# Editing a nanobody against a phage tail protein

The target was an HK97-gp10 family tail component from an uncultured Caudovirales phage, possibly a single domain of the full protein. The binder was a nanobody of 117 residues.

Target sequence: MSAVVEKKKAFTKNQCHNIYVEAYEAGMKAGNEVGVPKFVVGDAIGLSNEIDYTKPTFIMDGLCGFAWVNIKPARGAFVNYLKSRQVGSNGYYGGFEIWVREFGQSVDRKTAFARAFADVLNKYGINASVGSRLD

Starting nanobody: QVQLVESGGGLVQSGDSLRLSCTASGRLSDLDIVGWYRQAPGKRRELVADIKSSGGTYYADSVKGRFTISRDNTKDTVYLQMNSLKPEDTAVYYCNAIDRRLKREYWGKGTQVTVSS

In silico complex, binder last:
């Protein structure tokens, strides 16, 4: 006699929405709270290390890179919800990927976003992992 | 490696329109997400709009209804039509692309958009 495995009740659309909002808000908070060095980027004066402020300058938040969240398996109510909202895509190497678009080029902020987002998903039993890569 | 080249920036008056182009050196259809970021002096680079290879689009709230992103795979080009420009749209606009298969992200060098009052 096989063991009776109780089916977990599938998340409703409203529950998926609430999980997504919670995960997104946690991600934004984590990304914003990361302390990273800021760099002024601009043209040099001649061969010096000094920036020519007569030309455009910009501020960068730490090292450059990117990050994503991977959900496995790429099915179920939450993944179907994400697809209906055009969030994420099927991964080439399995899973369902959400690529972090927030925080410009900052790999540390993007990774913090992805980790906090994934932690919320895992709290609800949605198997999520984080990837990141420096430029 | 994919190179992204922006064009179409310039100096315009409040209420004017501009169309930015981003041309990829390789096949645009191989890039999963292509979009536009902008960065004003003293601010972080922020996502403005993007378009997926599937056709799905995203717009930041500050530009919804005024900006339209589109792609033409036959010309390997993504466009950003910017209507009803405001001084707060003044920034360097950067093309960005993601190749999720190769786990690579590409950036253009940017094009300046300046909107005077």
């Amino acid at each position: 006699m096989s063991a009776v495995v109780e089916k977990k009740k599938a998340f409703t659309k409203n529950q998926c929405h609430n999980i997504y909002v919670e995960a997104y808000e946690a991600g934004m908070k984590a990304g914003n709270e990361v302390g990273v060095p800021k760099f002024v980027v601009g043209d040099a004066i001649g061969l010096s290390n000094e920036i020519d402020y007569t030309k455009p300058t910009f501020i960068m938040d730490g090292l450059c890179g990117f990050a994503w969240v991977n959900i496995k398996p790429a099915r179920g109510a939450f993944v179907n919800y994400l697809k209906s909202r055009q969030v994420g895509s099927n991964g080439y190497y399995g899973g369902f990927e959400i690529w972090v678009r927030e925080f410009g080029q900052s790999v540390d902020r993007k990774t913090a976003f992805a980790r906090a987002f994934a932690d919320v998903l895992n709290k609800y039993g949605i198997n999520a992992s984080v990837g990141s890569r420096l430029d | 490696q994919v190179q992204l080249v922006e064009s179409g920036g310039g100096l315009v008056q409040s209420g004017d329109s501009l169309r930015l182009s981003c041309t990829a050196s390789g096949r645009l259809s191989d890039l999963d997400i292509v979009g536009w970021y902008r960065q004003a002096p003293g601010k972080r680079r922020e996502l403005v709009a993007d378009i997926k290879s599937s056709g799905g689009t995203y717009y930041a709230d500050s530009v919804k209804g005024r900006f339209t992103i589109s792609r033409d795979n036959t010309k390997d080009t993504v466009y950003l039509q910017m209507n009803s420009l405001k001084p707060e749209d003044t920034a360097v606009y950067y093309c960005n692309a993601i190749d999720r298969r190769l786990k690579r992200e590409y950036w253009g060098k940017g094009t300046q958009v300046t909107v005077s009052s």

The site centred on target strands bearing the aromatic residues F66, W68 and W99 and the charged residues E97 and R133, with Y92 and R101 in nearby loops. Both chains are numbered sequentially, without an antibody numbering scheme. All structures and outcomes here were computed, and none was measured in an assay.

## Trial 1: D32H and I98R

The D32H and I98R edits severely compromised predicted affinity, leaving no reliable binding pose. In CDR1, binder D32 had hydrogen-bonded to target Y92, while I98 in CDR3 lay against target W99 and R101. An arginine beside target R101 may have been repelled, but the two edits could not be separated. The starting design was kept.

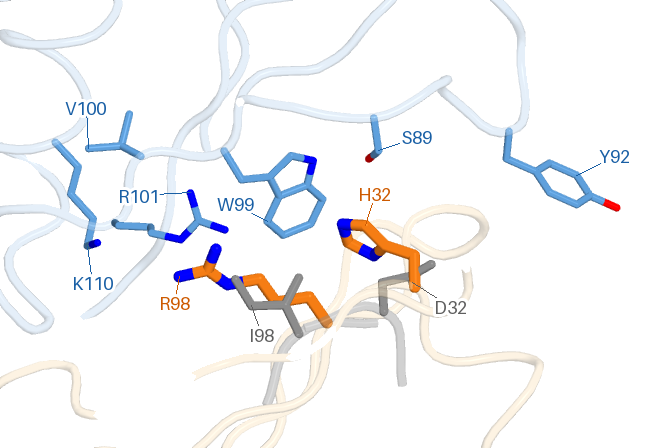
Binder I98R and D32H near target Y92, W99 and R101, with old side chains gray, new ones orange and target residues blue. In every panel, a dashed line is a polar contact in that particular model; only those that persist from model to model count as bonds in the text.

## Trial 2: G56S and E105R

There was reason to expect that G56S and E105R made binding much weaker. Binder G56 in CDR2 had only grazed target Q86, and E105 in CDR3 had rested against target F66, near the like charge of D135. Reversing that charge might have seemed helpful, but the variant found no dependable pose to explain its result and was discarded.

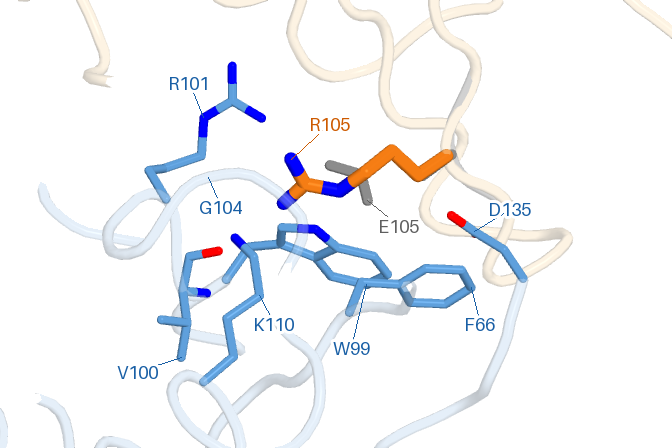
Binder E105R, overlaid on the earlier design's pose, near target F66, R101 and D135.

## Trial 3: R100Y and K103L

With R100Y and K103L, predicted affinity fell far below that of the best design so far. Both original CDR3 residues had formed salt bridges with target E97 while lying against aromatic rings: R100 against target Y92 and W99, and K103 against W68 and W99. The replacements could offer nonpolar contact but no positive charge, which may explain why no convincing complex formed. Neither was kept.

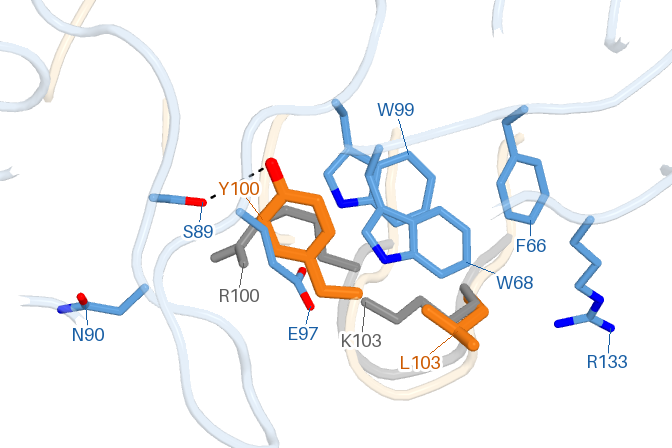
Binder K103L and R100Y near target W68, E97 and W99.

## Trial 4: I98T, R101E and R104I

Judged against the best design so far, I98T, R101E and R104I conferred greatly diminished predicted binding. Binder R101 had touched target Y92 and hydrogen-bonded through its backbone to Y93. Any benefit from removing binder R104, close to the like-charged target R133, was not enough. These edits made CDR3 less positive and put a polar group beside target W99, but without a credible pose the cause remained unclear. All were dropped.

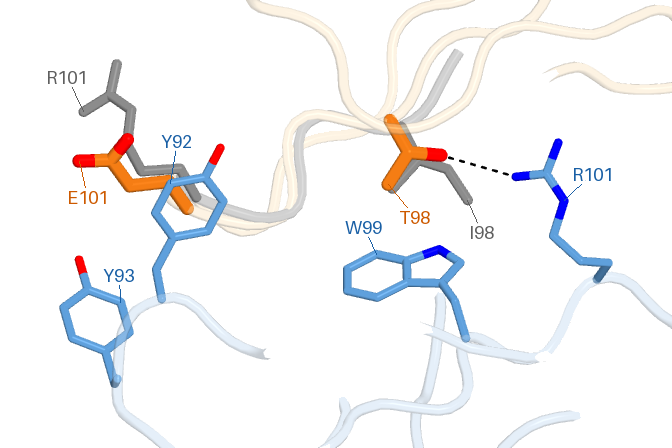
Binder R101E and I98T near target Y92, Y93, W99 and R101.

## Trial 5: N96P, R100Y and E105D

Swapping in N96P, R100Y and E105D left a much weaker predicted binder, which could not be placed reliably and was set aside. Proline lacks the amide with which binder N96 had hydrogen-bonded to target R101, and it may also have distorted the base of CDR3. Tyrosine again removed the charge facing target E97, and aspartate shortened the side chain beside F66.

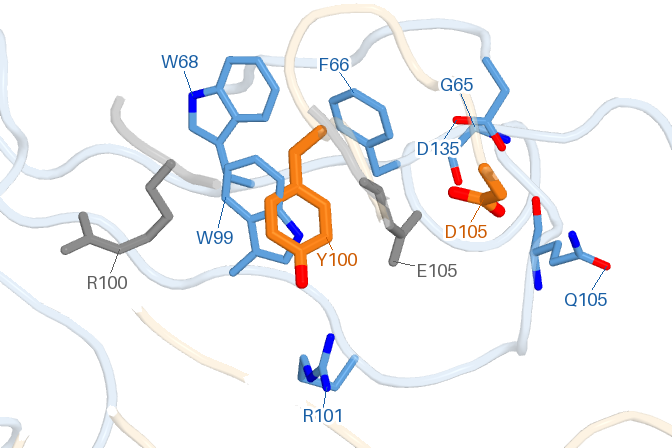
Binder R100Y and E105D, overlaid on the earlier design's pose, with target F66, W68, W99 and D135.

## Trial 6: K103R and E105G

Carrying K103R and E105G, the modelled complex appeared more stable than the starting one. Binder R103 preserved the salt bridge to target E97, the contact with W68 and the backbone hydrogen bond to R133. Glycine gave up most contact with target F66 but removed a negative charge near D135. Either the arginine's broader charged group or the relief of repulsion may have helped, even though binder Y37 and I98 lost packing against target R101. Both edits were carried forward.

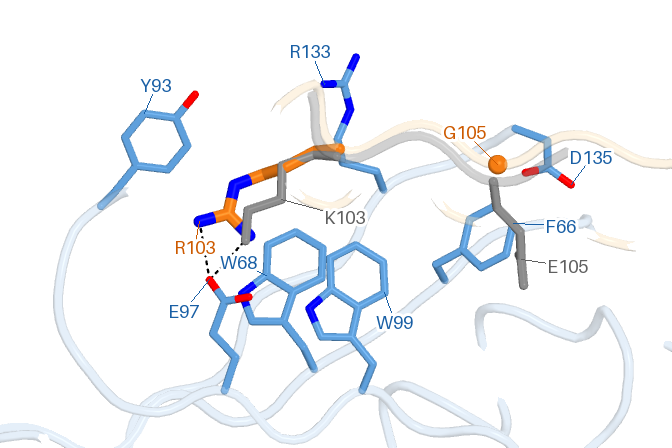
Binder K103R and E105G near target F66, W68, E97 and D135.

## Trial 7: Y58D and R100S

The Y58D and R100S edits reduced predicted affinity. Binder position 58 in CDR2 had no lasting target contact in either form. Serine at 100, however, lost the salt bridge to target E97 and the hydrogen bond to the N90 backbone, and scarcely reached Y92 or W99. Binder D32 also let go of Y92. The shortened side chain was therefore the likelier cause, and the trial 6 design was kept.

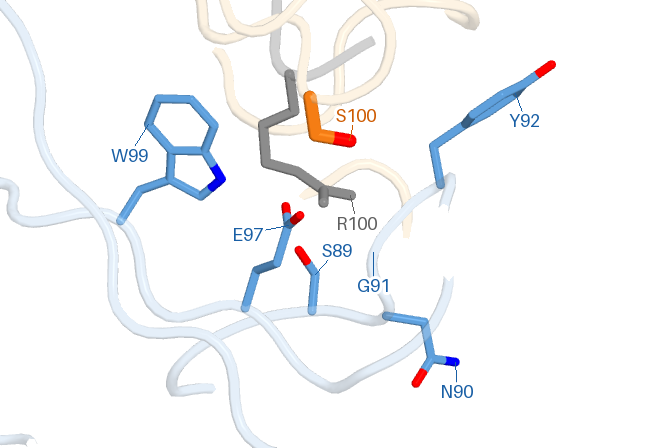
Binder R100S near target N90, Y92, E97 and W99.

## Trial 8: Y58N and R104K

Y58N and R104K were expected to make binding stronger. Binder position 58 still made no steady contact, and lysine at 104 brushed target F66 just as arginine had. The backbone hydrogen bonds from binder L102 and R103 to target R133 disappeared. The contacts did not explain the gain, but this became the best design so far.

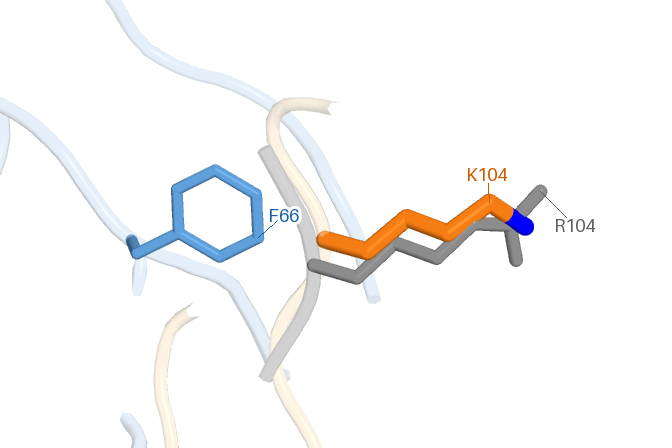
Binder R104K beside target F66.

## Trial 9: G56Q, R100S and R101K

With G56Q, R100S and R101K, predicted affinity decreased relative to the best design so far. Binder Q56 gained hydrogen bonds to target Q86, and K101 preserved the contacts with Y92 and Y93. Binder S100 touched target W99 but lost E97 and N90, and binder D32 again released Y92. The repeated pattern suggested that R100 supported this whole patch, and that new bonds elsewhere could not make up for it. The edits were not kept.

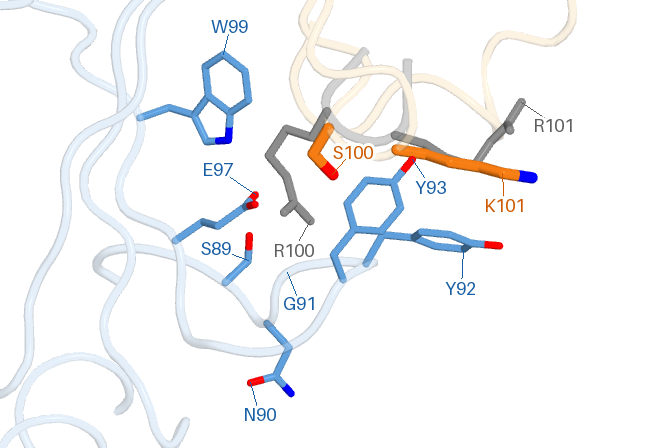
Binder R100S and R101K near target N90, Y92, Y93, E97 and W99.

## Trial 10: R103K, K104R and G105E

R103K, K104R and G105E, which restored the starting CDR3, conferred diminished predicted binding. Binder K103 kept the salt bridge to target E97, and R104 still only skimmed F66. Binder E105 regained contact with F66 but again sat near target D135, with no salt bridge to offset the repulsion. Since only Y58N remained, the earlier gains probably depended at least partly on the CDR3 edits. The trial 8 design was kept.

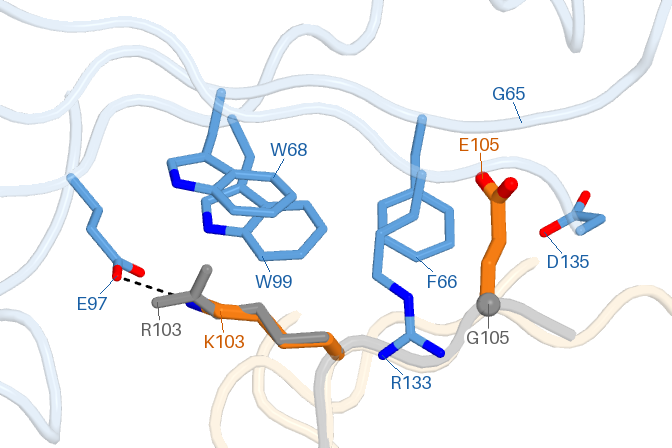
Binder R103K and G105E near target F66, W68, E97 and D135.

## Trial 11: N96L, L102I and R103S

Introducing N96L, L102I and R103S left a far weaker predicted binder, with no trustworthy pose. Binder L102 had made only glancing contact with target R133, so the other edits were more suspect. Leucine at 96 could not hydrogen-bond to target R101 through its side chain, and serine at 103 lacked the length and charge to span W68, W99 and E97. The variant was dropped.

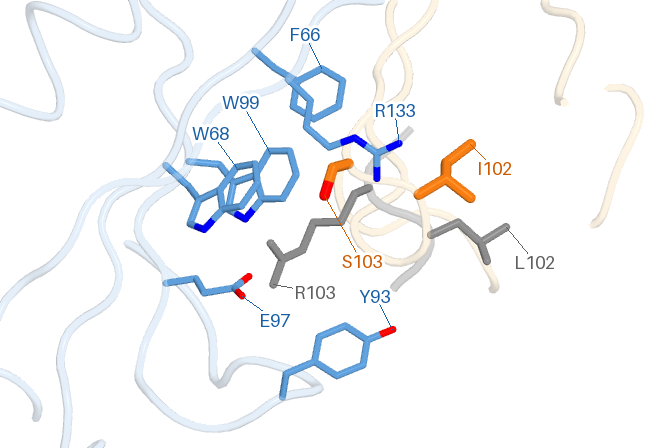
Binder R103S and L102I, overlaid on the earlier design's pose, near target W68, E97, W99 and R133.

## Trial 12: I98W and R103L

Carrying I98W and R103L, the modelled complex appeared far less stable and had no well-defined arrangement. Tryptophan may have crowded target W99, which binder I98 had already touched. Leucine at 103 removed a salt bridge to target E97, as it had in trial 3. Neither edit was retained.

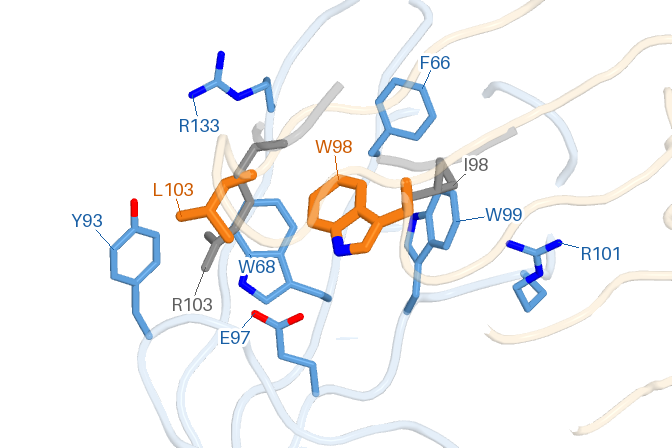
Binder R103L and I98W near target W68, E97, W99 and R101.

## Trial 13: I33W, G35S and D50S

The I33W, G35S and D50S edits sharply lowered predicted affinity. In CDR1, binder W33 added contact with target W99, and S35 gained a hydrogen bond to target R101. In CDR2, S50 replaced the salt bridge to that arginine with a hydrogen bond, while binder N96 lost its own bond to it. Neutral hydroxyls were probably poor substitutes for a countercharge, although the bulky tryptophan may also have interfered. The edits were discarded.

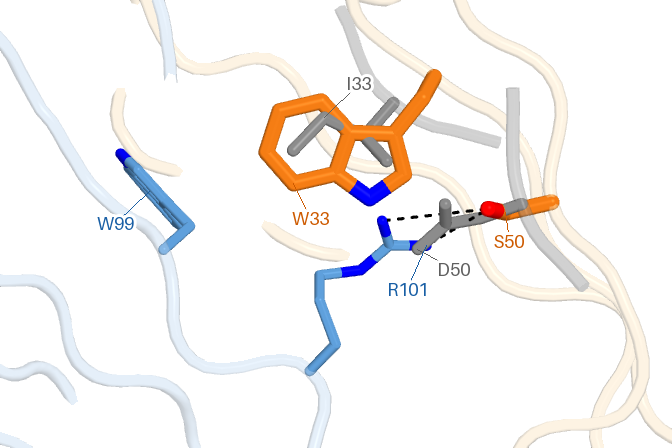
Binder I33W and D50S beside target W99 and R101.

## Trial 14: T57R, I98A and G105E

There was reason to expect that T57R, I98A and G105E made binding stronger. Binder position 57 remained in marginal contact with target Q86, and A98 still touched W99. Binder E105 now lay against target F66 and W99, hydrogen-bonded to W99 and formed a salt bridge with target R101. In trial 10, the same glutamate had instead sat near D135. The smaller alanine may have opened a path to these partners, though no variant tested that alone. All three edits were carried forward.

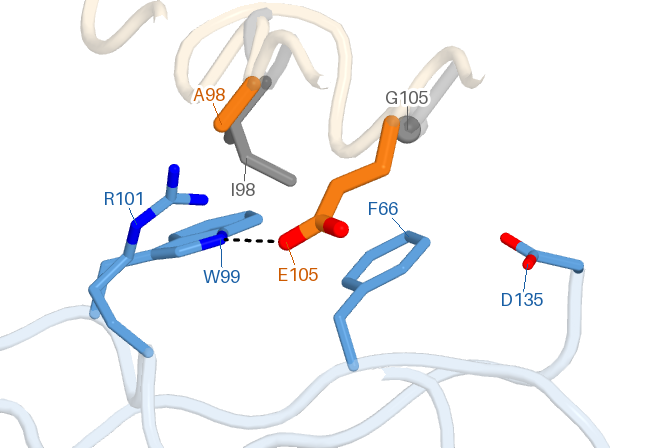
Binder G105E and I98A near target F66, W99, R101 and D135.

## Trial 15: R101Y and K104W

With R101Y and K104W, predicted affinity dropped far below that of the best design so far, and no reliable pose emerged. Binder R101 had lain against target Y92, and K104 had been at the fringe of F66. Replacing flexible, charged side chains with bulky rings may have disturbed CDR3, but the contacts did not establish a cause. Neither edit was kept.

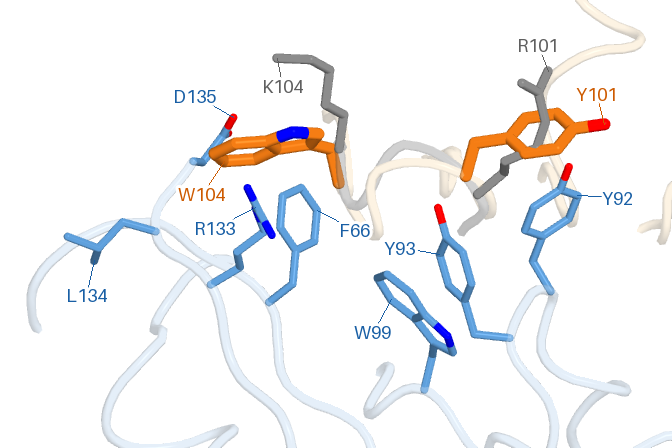
Binder K104W and R101Y near target F66, Y92 and Y93.

## The final design

The best design overall came from trial 14. It carried T57R, Y58N, I98A, K103R and R104K, with position 105 back at glutamate. Its interface was modelled with confidence, and its predicted binding was far stronger than that of the start.

Final nanobody: QVQLVESGGGLVQSGDSLRLSCTASGRLSDLDIVGWYRQAPGKRRELVADIKSSGGRNYADSVKGRFTISRDNTKDTVYLQMNSLKPEDTAVYYCNAADRRLRKEYWGKGTQVTVSS

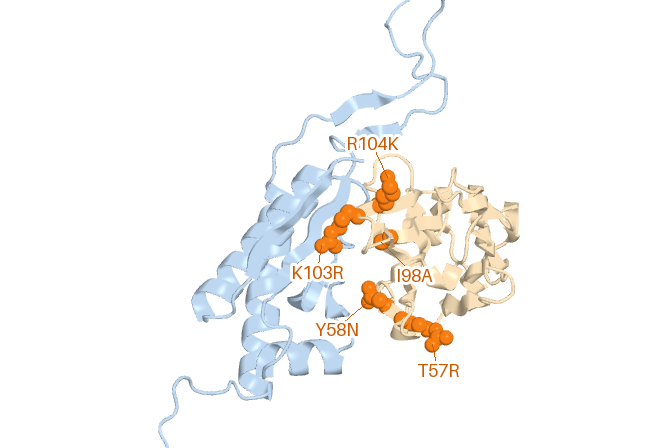
The final complex, with the target pale blue, the binder pale orange and side chains that differ from the start as orange spheres.

## What this target wants from a binder

The predictions favored long, positive side chains at binder positions 100 and 103, able to reach target E97 while lying against Y92, W99 and W68. The best design had arginine at both, and every variant with a neutral residue at either fared worse, although always alongside other edits. Binder D32 and R101 completed the patch around target Y92.

Around target R101, the models favored acidic and polar partners: binder D50, N96 and E105. The glutamate appeared most useful when it could reach that arginine, as it did alongside alanine at 98. Framework residues extended the interface, with binder Y37 at target R101, Q39 at I59, R44 at D61, and R45 and W107 at Q105, but these were never varied.

The predictions argued against removing the charges that faced target E97 and R101. Variants with large residues at binder position 98, or with new aromatic rings at 33, 100, 101 or 104, also did poorly. Added contacts did not make up for a lost salt bridge in any of these trials.